Designing a minibinder against a Schleiferilactobacillus prebacteriocin

The target is a protein annotated as a prebacteriocin from Schleiferilactobacillus, or possibly one domain of it.

Target sequence: MNTKEKKLFQALDQAYMDPDVKKDPSLTAMIEENAEVLNASDSNDAYIHAVANLANGISQYYLTHRGVPEVLMSIYQLIKADIPEAHVDADYYRKKAEAIGLSFFPVIFH

The starting binder has 92 residues: MDELKEEFVKAAMEYDPDISEEEAEELWDQVNNIFTQVQFELYEEGQDELDEEKVEEVKAKLVEIALEALKNGLSYKEIKEEIRNLFKEEFS

Modelled complex:
Amino acid sequence: MNTKEKKLFQALDQAYMDPDVKKDPSLTAMIEENAEVLNASDSNDAYIHAVANLANGISQYYLTHRGVPEVLMSIYQLIKADIPEAHVDADYYRKKAEAIGLSFFPVIFH
Amino acid sequence: MDELKEEFVKAAMEYDPDISEEEAEELWDQVNNIFTQVQFELYEEGQDELDEEKVEEVKAKLVEIALEALKNGLSYKEIKEEIRNLFKEEFS
């Protein structure tokens, strides 16, 4: 398990024990699921998948509660630089850019 | 919301006869996801609650933003910056 995966796994383990997280079954499920993703695989794909899931889950929690437990804010700070930006947008915009001849448009696969 | 999504999908298919309903829905879902991310990012940056009235004002402009993205080939970063700028504007 690389350094980023270890840090994230440790943060998830701490969050799992946090009283504010344990009160909410949706948060405990999110923590458990992503901890298992990291535990099952050392790959960068597993890390990025967990990052994307956590960023989405924390953001959705904010929308419904207009507040986020501090332990989840700490997880967000840990992962925010690695949140994928263009992995889904690129398919549509790459198609459009290719139609008008833009060859330098970045496309990220893997 | 489902109503805004339907509005965008209809407008997108009128604009681009080659876009499928599924492609338009995917573009809308990404714009809406960016809107969610911006709301949380602004909260995280300021650690204050966002004004619900402002949120609804920006939400009402998402169809226009999604159409601009389709028409002009806007990137994720460009869409996100536009939404962030709408949150910074005063009410008119």

The site spans helical target residues, including S59, Y62, L63, M73, Y76 and Y93, and loop residues such as R66, A86 and V88. Every structure and binding outcome here comes from computation rather than experiment.

Each design makes replacements in the parent, the best binder so far, and only an improvement is carried forward. Residues belong to the binder unless marked as the target's, which matters because both chains have a Y76.

1. Do T36->A, E44->L and G73->H weaken or strengthen the binder's grip? Prediction: They strengthen it greatly. The starting binder has no reliable placement, but now A36 sits against target S59, Q60 and L63, L44 against target M73 and Y76, and H73 against target Y93. Leucine plausibly suits its greasy neighbours better than charged glutamate, though the replacements share the credit. This becomes the parent.

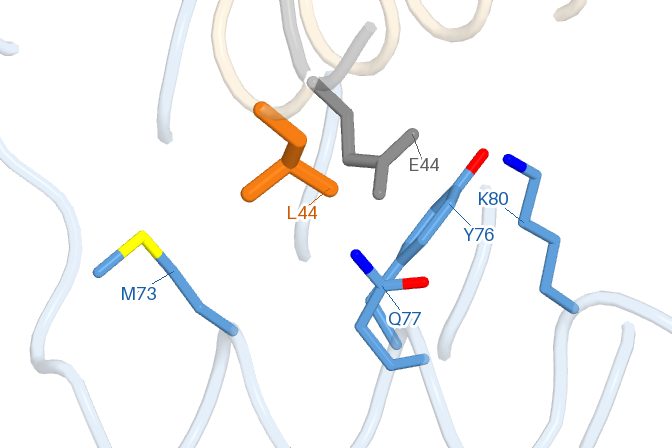
E44->L, with the old side chain gray, the new one orange, and target M73, Y76, Q77 and K80 blue. Throughout, dashed lines are the polar contacts of just the one model drawn; the text goes by what most predictions agree on, which may be fewer bonds.

2. Do A36->G and E41->T damage the interface? Prediction: Yes, binding likely suffers badly. Glycine only grazes target S59, Q60 and L63, and threonine loses E41's hydrogen bond to target Y76. Both are also poorer helix formers, which may unsettle the binder's second helix.

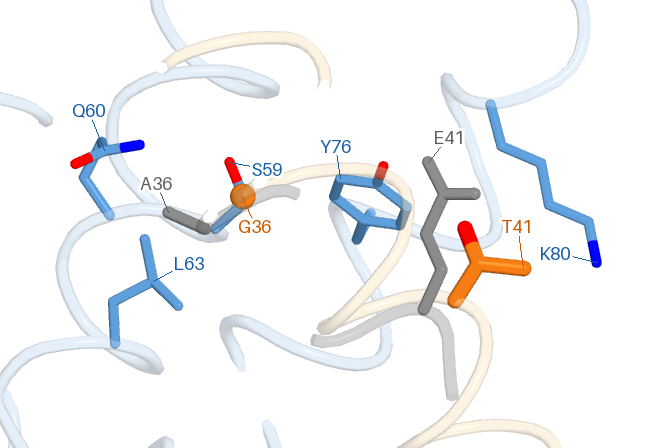
A36->G and E41->T beside target S59, Q60, L63 and Y76.

3. Would you expect E41->D and Y76->Q to loosen the hold? Prediction: Yes, it loosens. D41 keeps the hydrogen bond to target Y76. The binder's own Y76, however, rests on target I83, P84 and H87, and glutamine merely brushes that loop, perhaps for want of a broad ring.

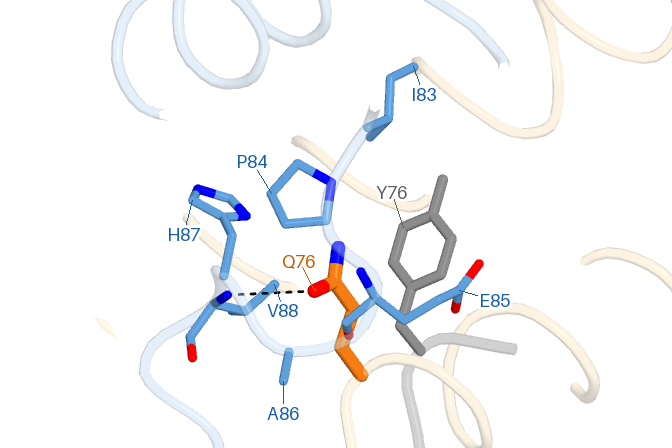
Binder Y76->Q beside target residues I83 through V88.

4. What do N32->Q and H73->R do to the strength of the complex? Prediction: Nothing notable. Either amide at position 32 only skims target Q60. Arginine gives up histidine's packing against target Y93, suggesting that this contact is dispensable.

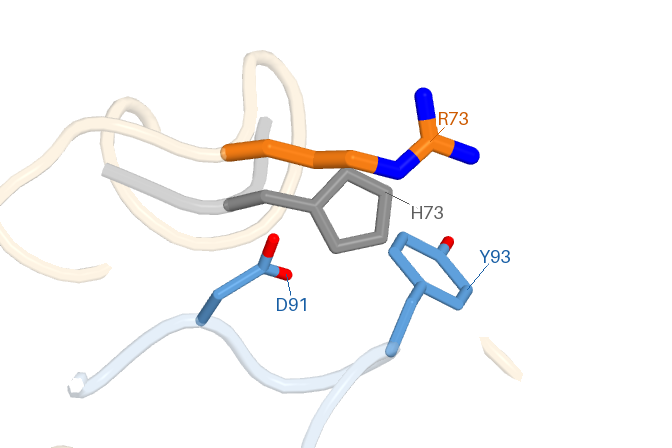
H73->R with target D91 and Y93.

5. What do E23->K, Q39->S and F40->S do to affinity? Prediction: They reduce it sharply. F40 nestles among target I58, S59, Y62, V68, M73 and Y76. S40 hydrogen-bonds to target S59 but probably leaves this largely hydrophobic pocket underfilled. S39 still meets target L63, while K23 loses target Y92.

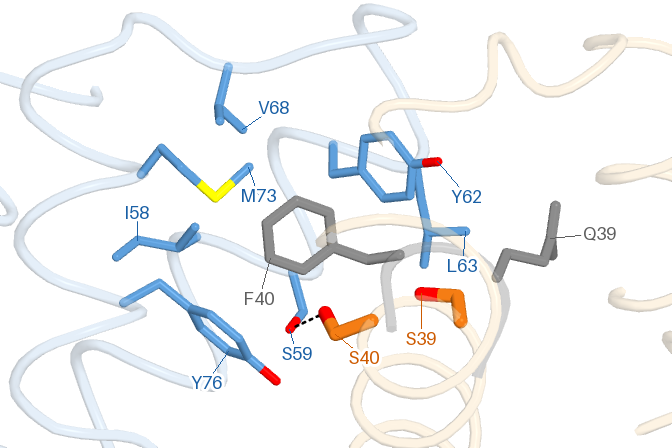
F40->S and Q39->S among target I58, S59, Y62, L63, V68, M73 and Y76.

6. Is the grip weaker or stronger with E23->V, L44->K and K77->P? Prediction: Much weaker. K44 loses leucine's contact with target Y76 and brings a charge beside target M73. Proline drops the contact with target P84 and may distort the binder's fourth helix. V23's new packing against target Y93 and K96 does not compensate.

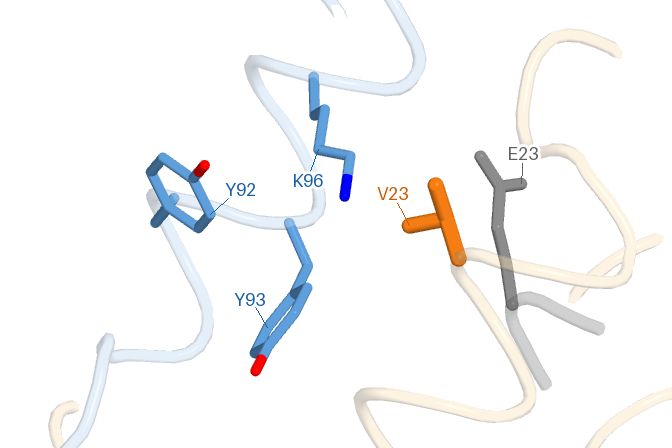
E23->V near target Y92, Y93 and K96.

7. Do E23->I and N32->Q harm the interface? Prediction: No, binding likely holds. I23 trades target Y92 for A90, Y93 and R94, and Q32 hydrogen-bonds to target Q60. The binder also shifts away from target P84 and H87, so gains and losses may cancel.

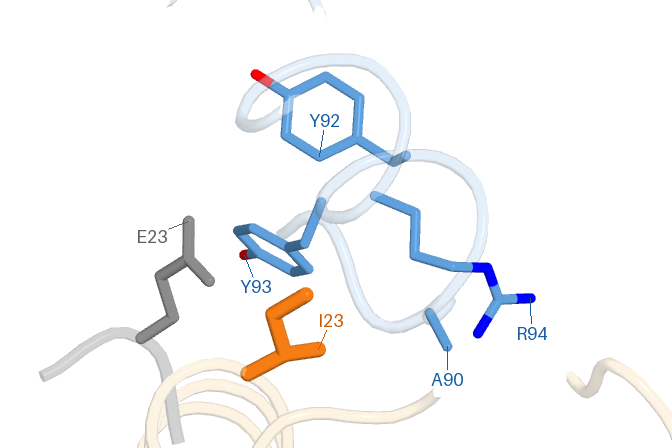
E23->I near target A90, Y92, Y93 and R94.

8. Would E23->K, F40->A and L70->K loosen the hold? Prediction: Yes, severely. The binder no longer has a reliable placement, so its new contacts are unknown. Alanine removes the pocket-filling ring, and lysine replaces a leucine lying against target Y92 and Y93. Either loss could contribute.

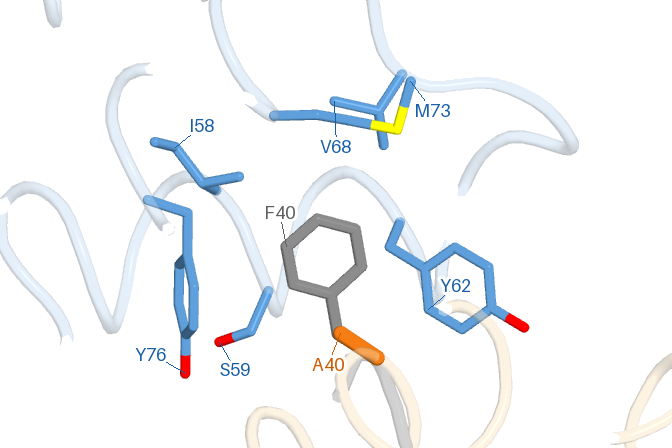
F40->A, laid onto the parent's pose, among target I58, S59, Y62, V68, M73 and Y76.

9. How do I19->M, A36->V and Y76->K affect the complex? Prediction: They weaken it. M19 and V36 keep their target partners, though branched valine may fit less comfortably than alanine. K76 makes backbone hydrogen bonds with target E85 and A86, but the tyrosine's packing against target I83, P84 and H87 is gone.

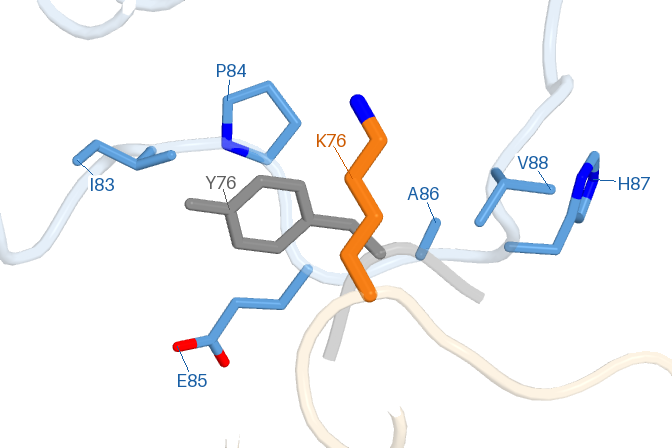
Binder Y76->K beside target residues I83 through V88.

10. What happens to affinity with I19->M, A36->T and Q37->E? Prediction: It falls. E37 hydrogen-bonds to target H87, whereas Q37 bonds to target N56, and M19 has no lasting contact. T36 adds a hydrogen bond to target Q60, yet the binder shifts and L44 leaves target Y76. A new bond may not repay disturbed packing.

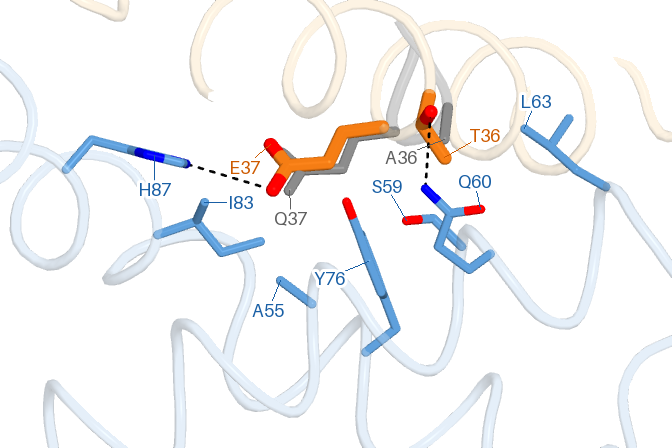
Q37->E and A36->T near target S59, Q60, L63 and H87.

11. Do L44->F and E45->D weaken or strengthen the grip? Prediction: They weaken it greatly. F44 extends leucine's contacts to target Q77 and K80, and D45 forms a salt bridge with that lysine. However, E41 loses target Y76 and N33 loses target N56, suggesting that the new pair pushes the helix out of position.

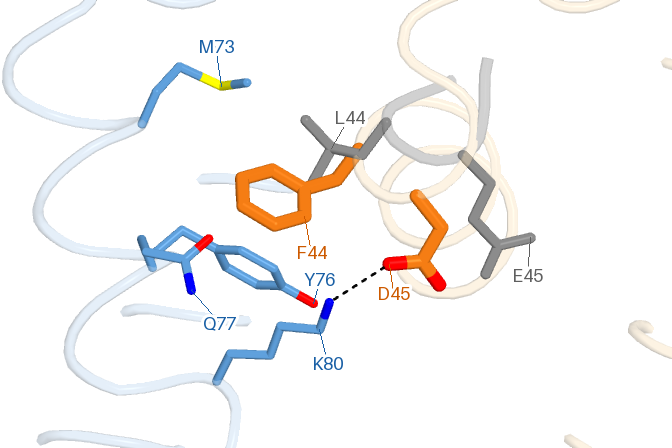
L44->F and E45->D against target M73, Y76, Q77 and K80.

12. Do D18->E and E41->A damage the interface? Prediction: Yes, binding likely suffers. Position 18 stays peripheral, while alanine loses both E41's hydrogen bond and its packing with target Y76. Losing that anchor may explain why the binder also slips off target P84 and H87.

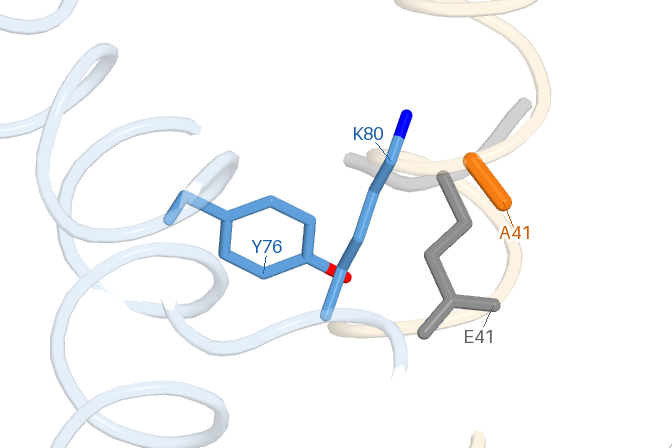
E41->A beside target Y76 and K80.

13. Would you expect I19->Y, Q39->W and E49->Y to loosen the hold? Prediction: No, it is essentially unchanged. Y19 keeps target Y92, and W39 reaches beyond target L63 to Y62 and R66. Y49 forfeits the salt bridge to target R66, possibly offsetting the extra packing.

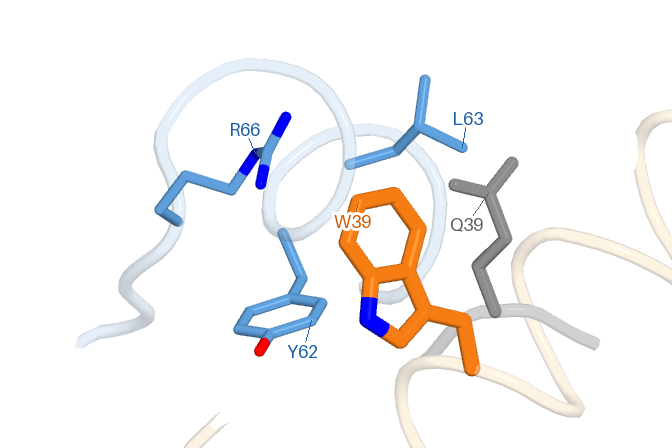
Q39->W against target Y62, L63 and R66.

14. What do I19->L and Y43->L do to the strength of the complex? Prediction: They lower it. Position 19 moves from target Y92 to A90 as the binder shifts. L43 still meets target Y62, perhaps less effectively than a ring, but the contacts offer no clear explanation.

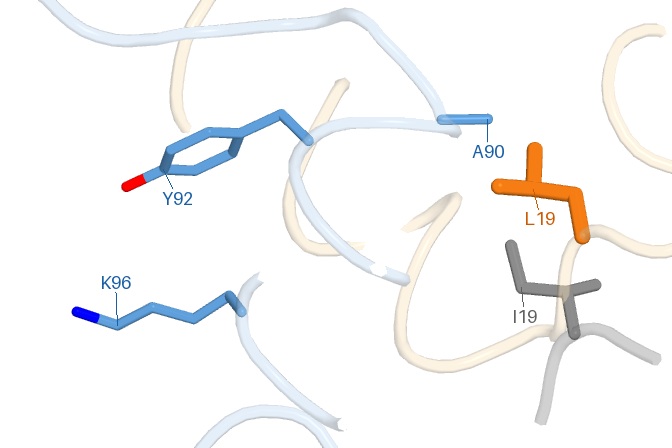
I19->L near target A90, Y92 and K96.

15. How do Q30->R, Q39->K and K77->Y change affinity? Prediction: They reduce it. R30 gains packing with target D89, and K39 touches target Y62 as well as L63, but Y77 loses target P84. Lysine's charge may be unwelcome on the hydrophobic patch facing position 39.

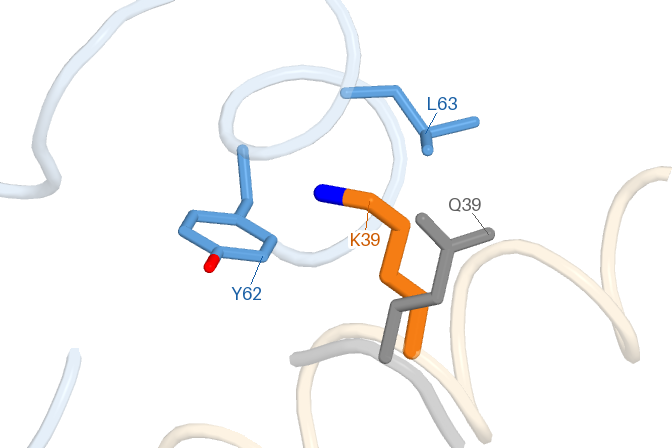
Q39->K against target Y62 and L63.

16. Is the grip weaker or stronger with E23->M and K77->R? Prediction: Neither, it is about the same. M23 leaves target Y92 and only brushes target Y93. Arginine preserves lysine's charge and its contact with target P84, consistent with a conservative exchange.

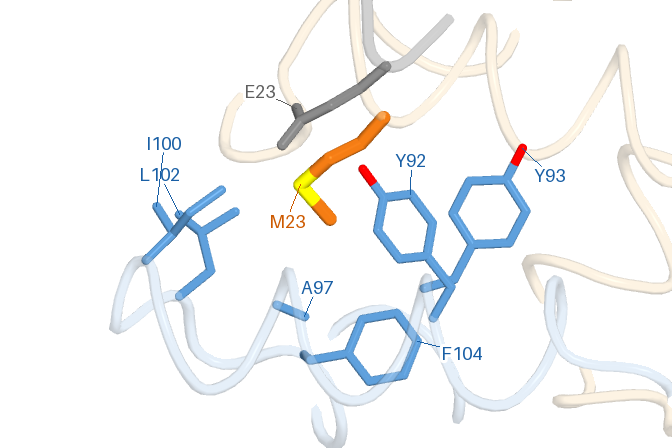
E23->M near target Y92, Y93 and A97.

17. Do N32->Q and Q39->F harm the interface? Prediction: No, they likely benefit binding. Q32 turns a glancing contact with target Q60 into a hydrogen bond. F39 covers target Y62, L63 and R66, where glutamine meets only L63. A ring plausibly suits this patch, and N32->Q brings no net gain in designs 4 and 7, but neither replacement is tested alone. Both enter the parent.

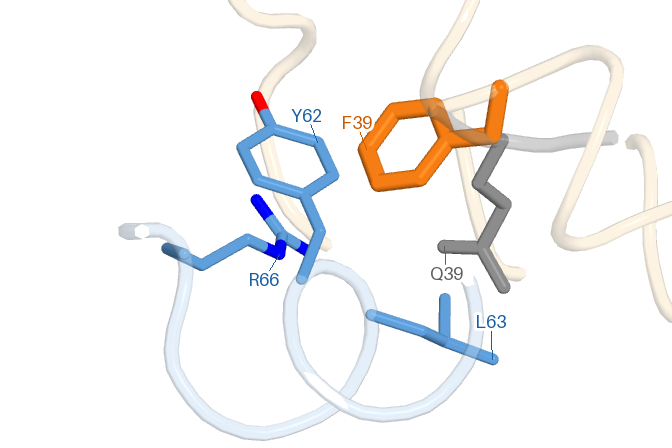
Q39->F against target Y62, L63 and R66.

18. Would M1->P and I79->V loosen the hold? Prediction: No, they tighten it. Position 1 has no lasting target contact either way. Unlike isoleucine, V79 meets target V88, and I34 now reaches target A86, so the smaller side chain may let that loop settle closer. Both replacements are kept and share the credit.

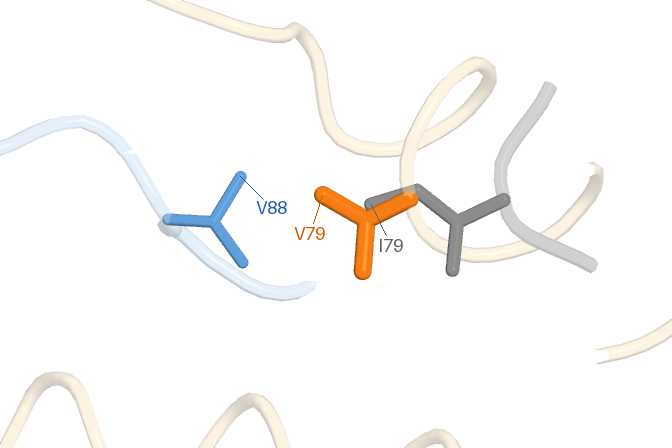
I79->V beside target V88.

19. What do F39->Y, F40->Y and A69->F do to the complex? Prediction: They weaken it. Y39 hydrogen-bonds to target R66 and F69 packs more fully against target V88, but Y40 loses target M73. Contacts with target A86 and D16's salt bridge to target R94 also vanish. The pocket may disfavor a hydroxyl, or F69 may crowd the loop.

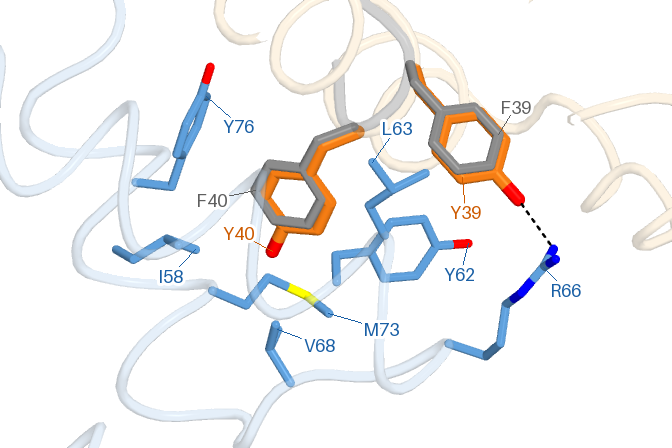
F40->Y and F39->Y among target I58, Y62, L63, R66, V68, M73 and Y76.

Design 18 is the best overall, predicted to bind far better than the start. It carries M1->P, N32->Q, T36->A, Q39->F, E44->L, G73->H and I79->V.

Final sequence: PDELKEEFVKAAMEYDPDISEEEAEELWDQVQNIFAQVFFELYLEGQDELDEEKVEEVKAKLVEIALEALKNHLSYKEVKEEIRNLFKEEFS

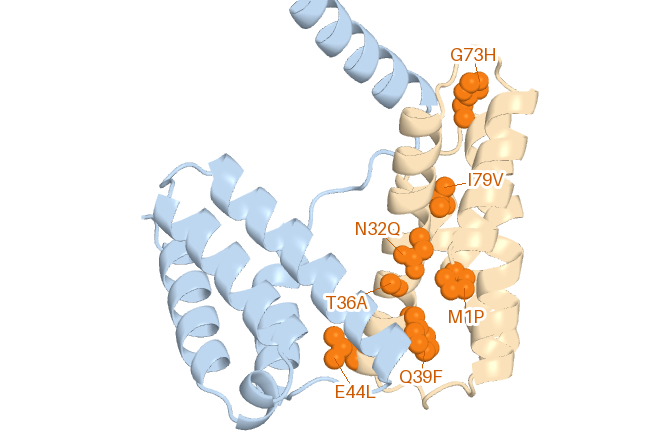
The final complex, with the target pale blue, the binder pale orange and side chains that differ from the start as orange spheres.

The predictions favor an interface carried by the binder's second helix: phenylalanine at 40 in the target's hydrophobic pocket, another at 39 over target Y62 and L63, small alanine at 36, and leucine at 44 against target M73 and Y76. Polar contacts surround this core, with Q32, Q37 and E41 hydrogen-bonding to target Q60, N56 and Y76 respectively, and acidic D16 and E49 pairing with target R94 and R66. On the fourth helix, aromatic Y76 and compact V79 meet the target loop from E85 to V88.

Because every design combines replacements, the cautions are inferences. The predictions disfavor small or hydroxyl-bearing residues at 40, charge or extra bulk at 44, glycine or branching at 36, shortening E41, and removing the binder's ring at 76. They favor added contacts that leave the central helix's packing and hydrogen bonds largely intact.